# Substitutions in a minibinder against a HepT-like protein

The target was the HepT-like domain-containing protein of Halarsenatibacter silvermanii.

Target sequence: MQEKIEILRAEIKEDLESIKEIKSEFDDFIDHIDWENPKDNEQVIIGYKLHNFYNACENIFKNIARFFENVAENNEWHKKLLKRMKMEIEGVRPAVISHELYLILDDFRAFRHVFRHLYDGKLDWQKQKIVVDKFDRAANMMIEELEEFCDKLKEMA

Starting binder sequence: SRAEREARRALDEVERDIDEQEEFDDALIAAFFRRKGKISSALKKIGNKELEERYDRIYDKLMARIQ

Predicted complex (target, then binder):
């Protein structure tokens, strides 16, 4: 148990480095454009970076869920993954993220769905900007809360 | 149908181009997402589930390549 928990903690911390890189690359991109009025190709680039951020978060959540859960990964498992991360599972694990982070990340999950299935190649920048405005907070909260989760896991060992 | 054959060719072409691309910069990535958007629009009109599932696999391949 303790050895497996230390491996999971190490894997989470490594994956958080990927989130830090994604945040750094996003910030650098935004700094080099007129982000209040981005060109069409810049809006697409912002979109895939937001999608990539959520993918990185989701991969961490999948690894945590696989560690603690003995269930088949079917469509229902994937649909409820994010919601499960805000829940404490008594006798198994503490909550992974706060309710506030869950609500923010759910906006990124919804954006990923929209971006995946864009028609005619145009994004609604005003809708996309709502998600962009939350990105810094989402990334910082993700890093902070997952580090706290790792500390809680150490106390369980 | 003709629309299904045309969509299948478009999916073949974009997948081949993704597979053959050695490096992805931001401008090239944006171009791939625009091509996929046009394909997605056509597939919605057709309603063929097999082609929609193939689109999803190609999309996942692109995302894996650009991570």
């Amino acid at each position: 148990m303790q050895e497996k928990i230390e491996i999971l903690r190490a894997e989470i911390k490594e994956d958080l480095e990927s989130i830090k890189e994604i945040k750094s690359e996003f910030d650098d991109f935004i700094d080099h454009i007129d982000w209040e009025n981005p060109k069409d190709n810049e809006q697409v680039i912002i979109g895939y970076k937001l999608h990539n951020f959520y993918n990185a978060c989701e991969n961490i959540f999948k690894n945590i869920a696989r560690f603690f859960e003995n269930v088949a990964e079917n469509n229902e498992w994937h649909k409820k993954l994010l919601k499960r991360m805000k829940m404490e599972i008594e006798g198994v694990r503490p909550a992974v993220i706060s309710h506030e982070l869950y609500l923010i990340l759910d906006d990124f999950r919804a954006f990923r769905h929209v971006f995946r299935h864009l028609y005619d190649g145009k994004l609604d920048w005003q809708k996309q900007k709502i998600v962009v405005d939350k990105f810094d907070r989402a990334a910082n909260m993700m890093i902070e809360e997952l580090e706290e989760f790792c500390d809680k896991l150490k106390e369980m060992a | 149908s003709r629309a299904e054959r045309e969509a299948r060719r478009a999916l073949d072409e974009v997948e081949r181009d993704i597979d053959e691309q050695e490096e992805f910069d931001d401008a090239l990535i944006a171009a791939f997402f625009r091509r996929k958007g046009k394909i997605s629009s056509a597939l919605k009109k057709i309603g063929n589930k097999e082609l929609e599932e193939r689109y999803d696999r190609i999309y996942d391949k692109l995302m894996a390549r650009i991570q």

All structures and changes in binding described here were computed, not measured.

## 1. Y59→W

The binder substitution Y59→W was predicted to weaken binding. In helix 3, Y59 had hydrogen-bonded to target H51 and rested against both H51 and R116. The tryptophan design could not be placed reliably on the target, so a poor fit of the larger ring was only a possible explanation.

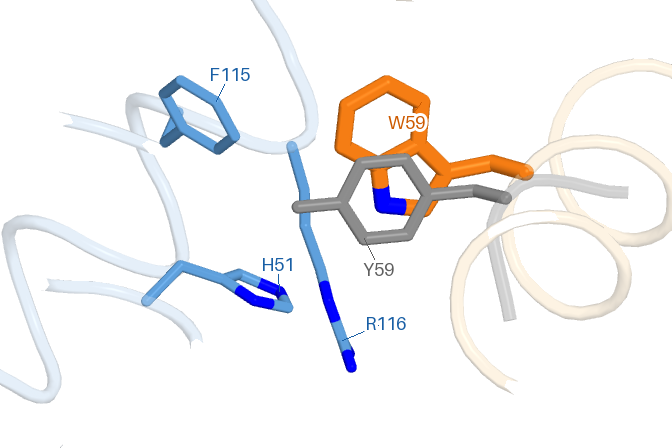
Y59→W beside target H51, F115 and R116, with the old side chain gray, the new one orange and target residues blue. Each close-up shows one of several predicted models, with close polar atoms joined by dashes; the text goes by what most predictions agree on, which may be fewer bonds.

## 2. D56→Q

With D56→Q, predicted affinity was lower. The aspartate, also in helix 3, had formed a salt bridge with target R116. The new binding geometry was uncertain, but glutamine carries no charge, making loss of that pairing a plausible cause.

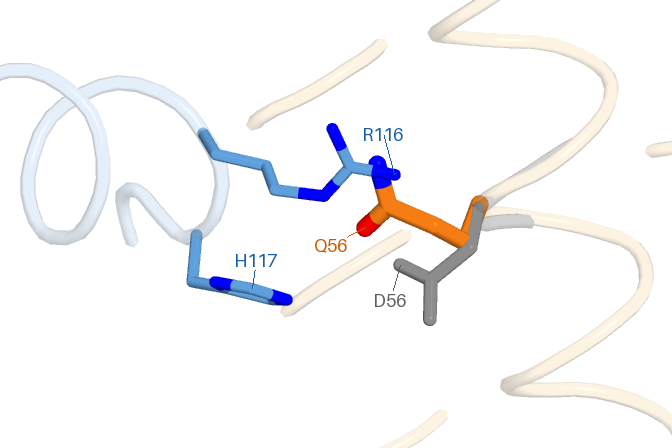
D56→Q, overlaid on the parent's pose, with target R116 and H117.

## 3. A30→S + R34→F

The pair A30→S + R34→F was predicted to be neutral. In the binder's helix 2, A30 had sat against target N41 and V44, while R34 only grazed target N41 and G121. No dependable model of the new contacts emerged, and the two effects could not be separated.

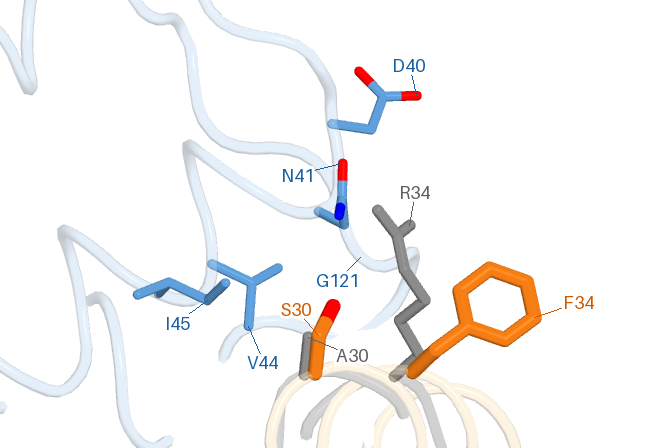
A30→S + R34→F with target D40, N41, V44, I45 and G121.

## 4. D56→E

D56→E left predicted affinity essentially unchanged. Glutamate kept the negative charge that had paired with target R116, although the placement was too uncertain to confirm a salt bridge. Set beside the glutamine result, this suggested that charge mattered more than side-chain length.

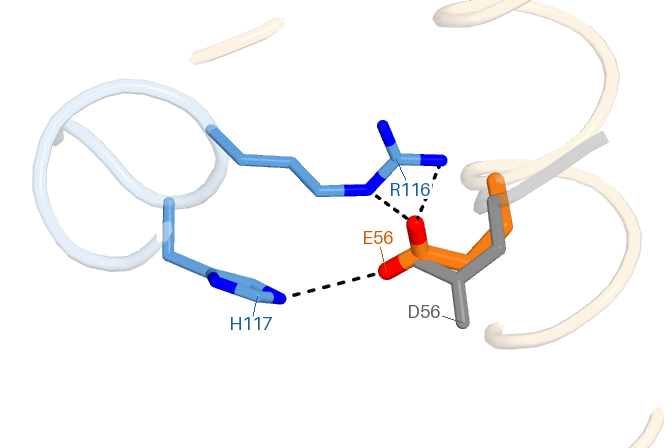
D56→E near target R116 and H117.

## 5. S41→Y

S41→Y was predicted to be harmless but brought no gain. Serine and tyrosine at this helix 2 position both lay against target Y119, so the added ring found no new partner. The starting binder remained the parent sequence.

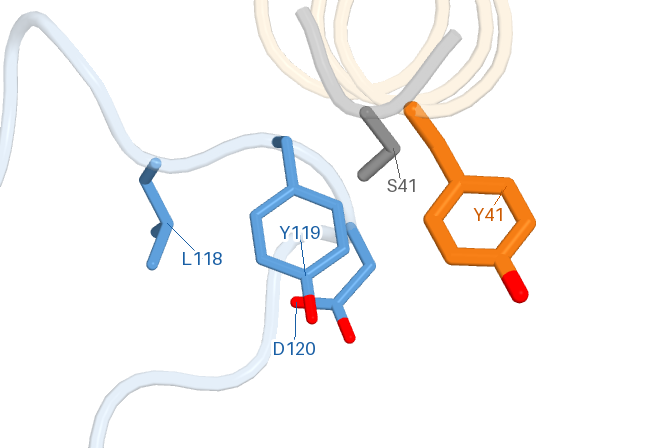
S41→Y alongside target L118, Y119 and D120.

## 6. K36→L

The modelled interaction became much stronger with K36→L, and this design became the parent sequence. The helix 2 lysine had only brushed target F115 and R116, and leucine made no lasting target contact, although binder R34 now leaned on target V44.

Direct contacts therefore did not explain so large a gain. Removing a positive charge near target R116 may have relieved repulsion, and leucine may also have steadied the binder's helix.

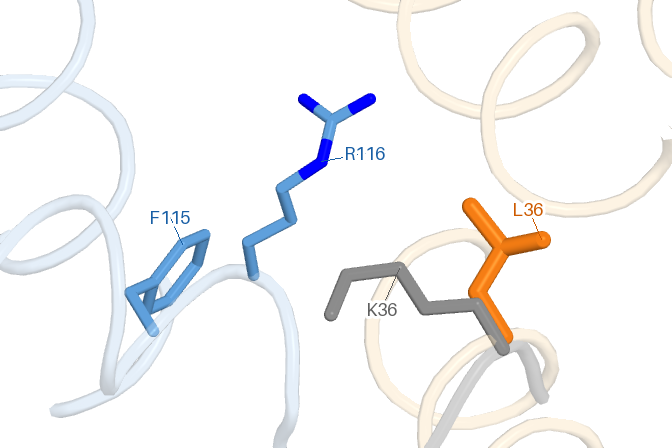
K36→L with target F115 and R116.

## 7. A27→S

A27→S made no appreciable difference to predicted binding and was not kept. The helix 2 alanine had no persistent partner, and serine merely skimmed target N41, apparently too little contact for its hydroxyl to help.

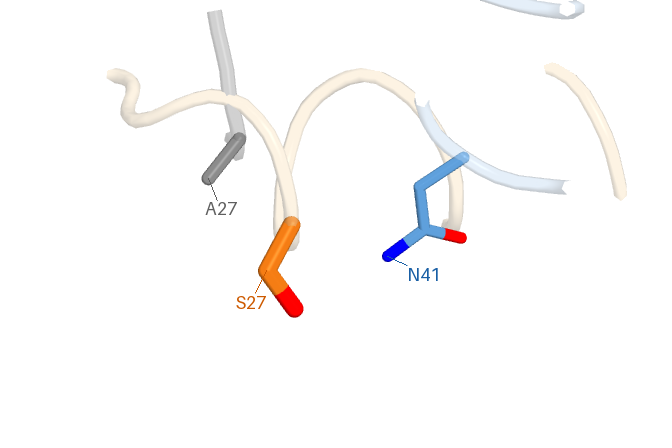
A27→S near target N41.

## 8. S40→L

Predicted affinity stayed about level with S40→L, leaving the parent sequence in place. In helix 2, serine had lightly touched target H117 and L118, whereas leucine settled against H117 and Y119. Meanwhile, binder R34 lost its contacts with target D40 and V44, including a hydrogen bond to the D40 backbone. The gains and losses may have cancelled.

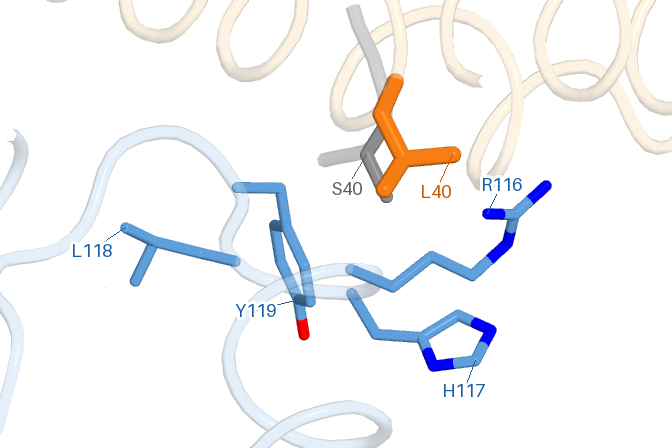
S40→L with target R116, H117, L118 and Y119.

## 9. Y55→F + M63→S

Together, Y55→F + M63→S were predicted to be deleterious. In helix 3, Y55 had hydrogen-bonded to the backbone of target R116; phenylalanine, lacking the hydroxyl, kept no stable contact. Binder M63 had lain against target H51 and N52, while S63 instead made a backbone hydrogen bond with target Y48. Binder D56 also lost its backbone hydrogen bond with target R116. Either substitution, or both, could have been responsible.

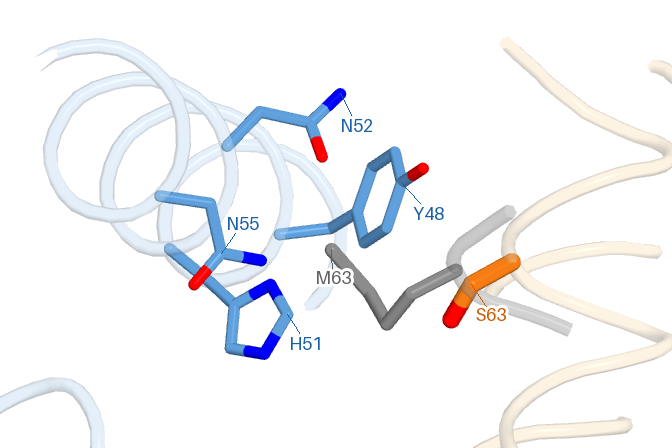
M63→S with target Y48, H51, N52 and N55.

## 10. Y55→E

Y55→E weakened the modelled interaction. The hydrogen bond to the target R116 backbone disappeared, and binder R34 stopped packing against target D40 and V44, though binder I29 gained contact with target I45. Neither glutamate nor phenylalanine had preserved the bond, which suggested that tyrosine's reach and hydroxyl were useful here.

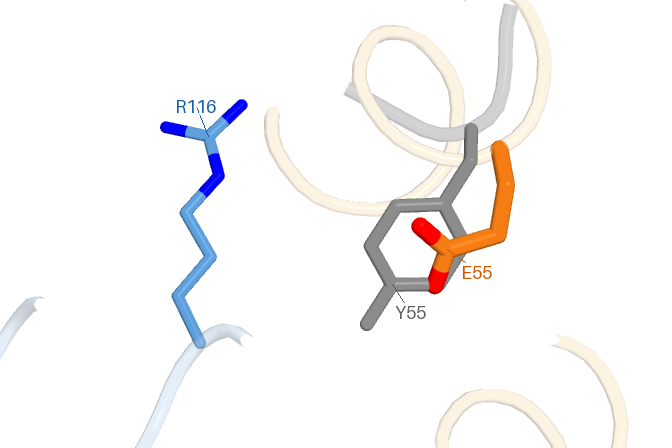
Y55→E beside target R116.

## 11. E22→K + R34→K

E22→K + R34→K was predicted to strengthen binding, and both substitutions joined K36→L in the parent sequence. Binder position 22, in a loop, had no regular target contact before or after. R34 had touched target D40 and V44 and hydrogen-bonded to the D40 backbone. K34 instead formed a salt bridge with target D40 and a hydrogen bond to N41, while resting on N41 and V44. Binder I29 also reached target I45.

The new polar contacts made K34 an attractive explanation, but it was never tested alone, and the charge reversal at position 22 could have contributed.

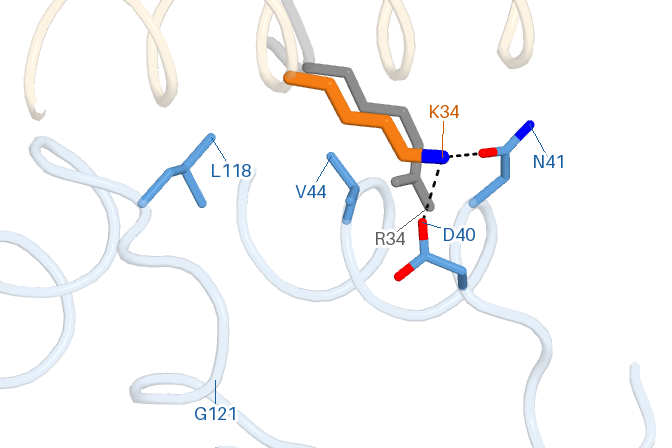
R34→K among target D40, N41, V44, L118 and G121.

## 12. L28→A

Predicted affinity was higher with L28→A, which was carried forward. Neither side chain at this helix 2 position engaged the target consistently, so the contacts offered no explanation. An indirect effect on how the binder's helices fitted together was possible.

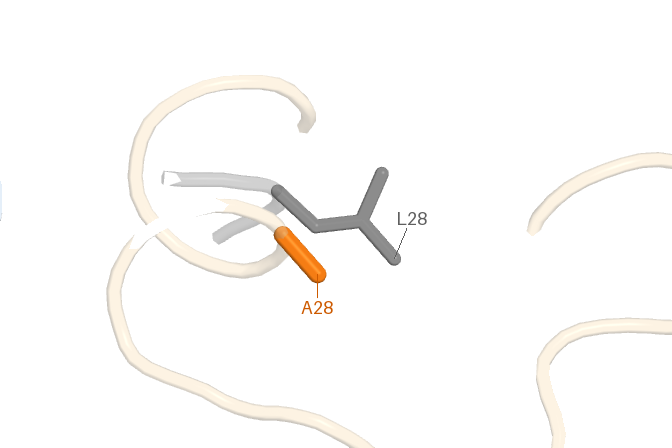
L28→A, with no target residue near enough to be drawn.

## 13. F33→S + D56→Q

F33→S + D56→Q was predicted to be severely harmful. In helix 2, F33 had nestled against target V44, Y48 and F115, a hydrophobic patch that a small polar serine would cover poorly. Binder D56 had supplied a salt bridge and a backbone hydrogen bond with target R116.

The design had no trustworthy bound arrangement. D56→Q alone had lowered predicted affinity in an earlier parent sequence, so the larger loss hinted at an added cost from F33→S without isolating it.

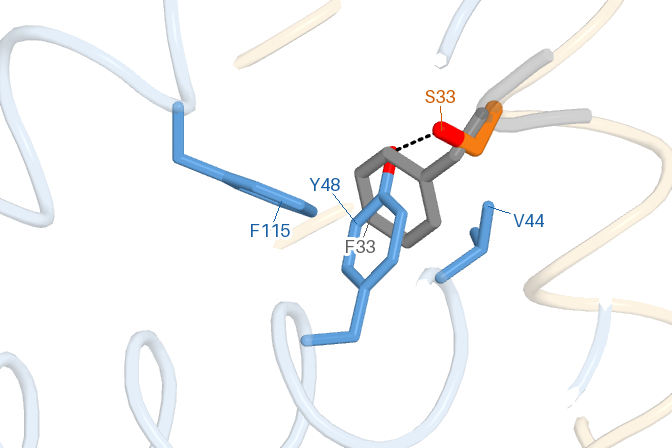
F33→S with target V44, Y48 and F115.

## 14. D56→V

Binding was predicted to weaken with D56→V. Valine gave up the salt bridge and backbone hydrogen bond with target R116, making only glancing contact with R116 and H117. A new contact between binder Y59 and target F115 did not compensate. With glutamate tolerated and both glutamine and valine disfavored, this position appeared to need a negative charge.

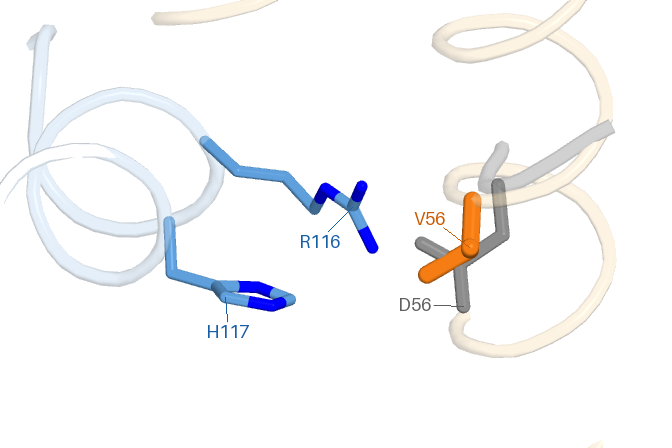
D56→V next to target R116 and H117.

## 15. Y59→F

Y59→F was predicted to be neutral, and the parent sequence kept tyrosine. Phenylalanine lost the hydrogen bond to target H51 but still lay against H51 and R116, and it added contact with target F115. The hydroxyl thus seemed dispensable, or was offset by the extra packing. Given the tryptophan result, ring size probably mattered more.

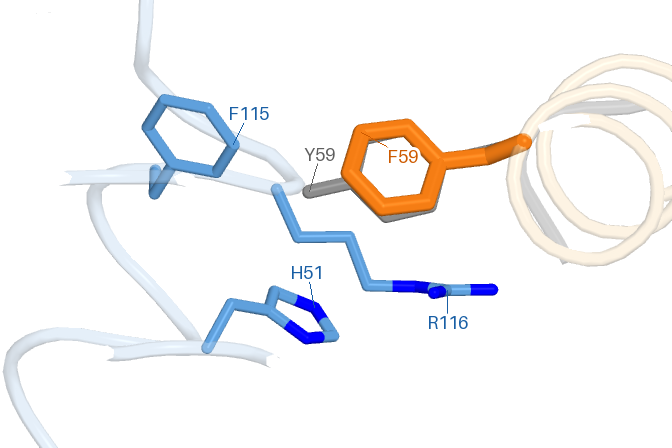
Y59→F with target H51, F115 and R116.

## 16. Q67→L

Q67→L lowered predicted affinity and was not retained. At the binder's C-terminus, a faint contact with target Y48 gave way to a faint one with target N52, while binder Y59 gained contact with target F115. These small shifts did not account for the loss.

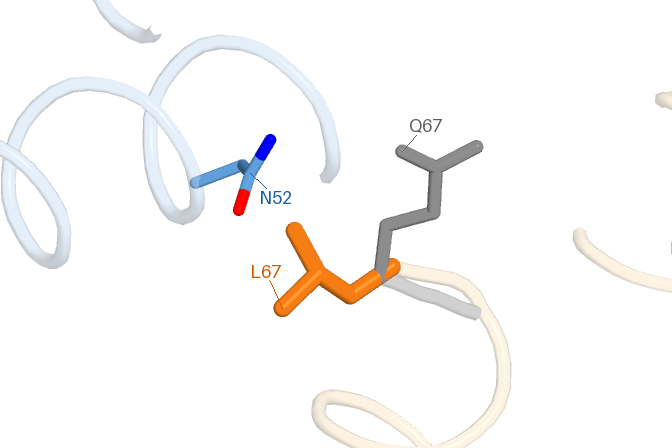
Q67→L near target N52.

## The best design and what the target favored

The best was design 12, carrying E22→K + L28→A + R34→K + K36→L. Its predicted affinity was far higher than that of the starting binder, and its interface was modelled with confidence.

Final binder sequence: SRAEREARRALDEVERDIDEQKEFDDAAIAAFFKRLGKISSALKKIGNKELEERYDRIYDKLMARIQ

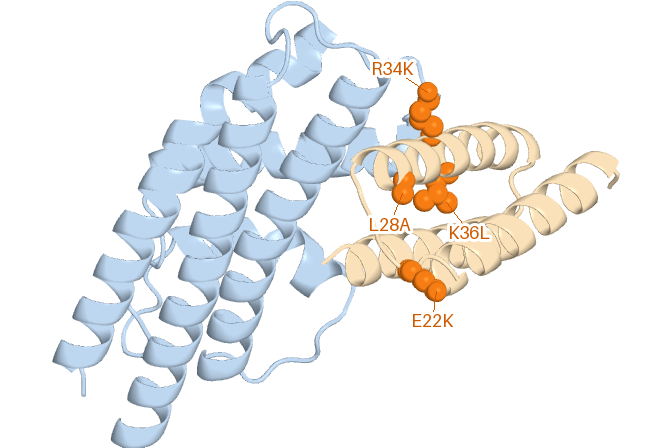
The final complex, with the target pale blue, the binder pale orange and side chains that differ from the start as orange spheres.

The predictions favored a binder that covered target V44, I45, Y48 and F115 with mostly nonpolar side chains. Binder helix 2 supplied I29, a small A30 and an aromatic F33, with D26 alongside, while helix 3 added M63 and I66 against target Y48. Most of these roles were inferred from contacts rather than isolated substitutions.

Around target R116, the models favored an acidic binder residue at 56, accompanied by a salt bridge from D60, a tyrosine at 55 to reach the target backbone, and tyrosine or phenylalanine at 59 against target H51. Binder K34 paired with target D40 and N41, though its predicted benefit was seen only together with K22. Leucine at binder position 36 and alanine at 28 were predicted to be helpful without lasting target contact.

The predictions argued against lysine at binder position 36, uncharged residues at 56, glutamate at 55, tryptophan at 59 and leucine at 67. They also cautioned against serine in place of binder F33 or M63, although each was tried only in a pair.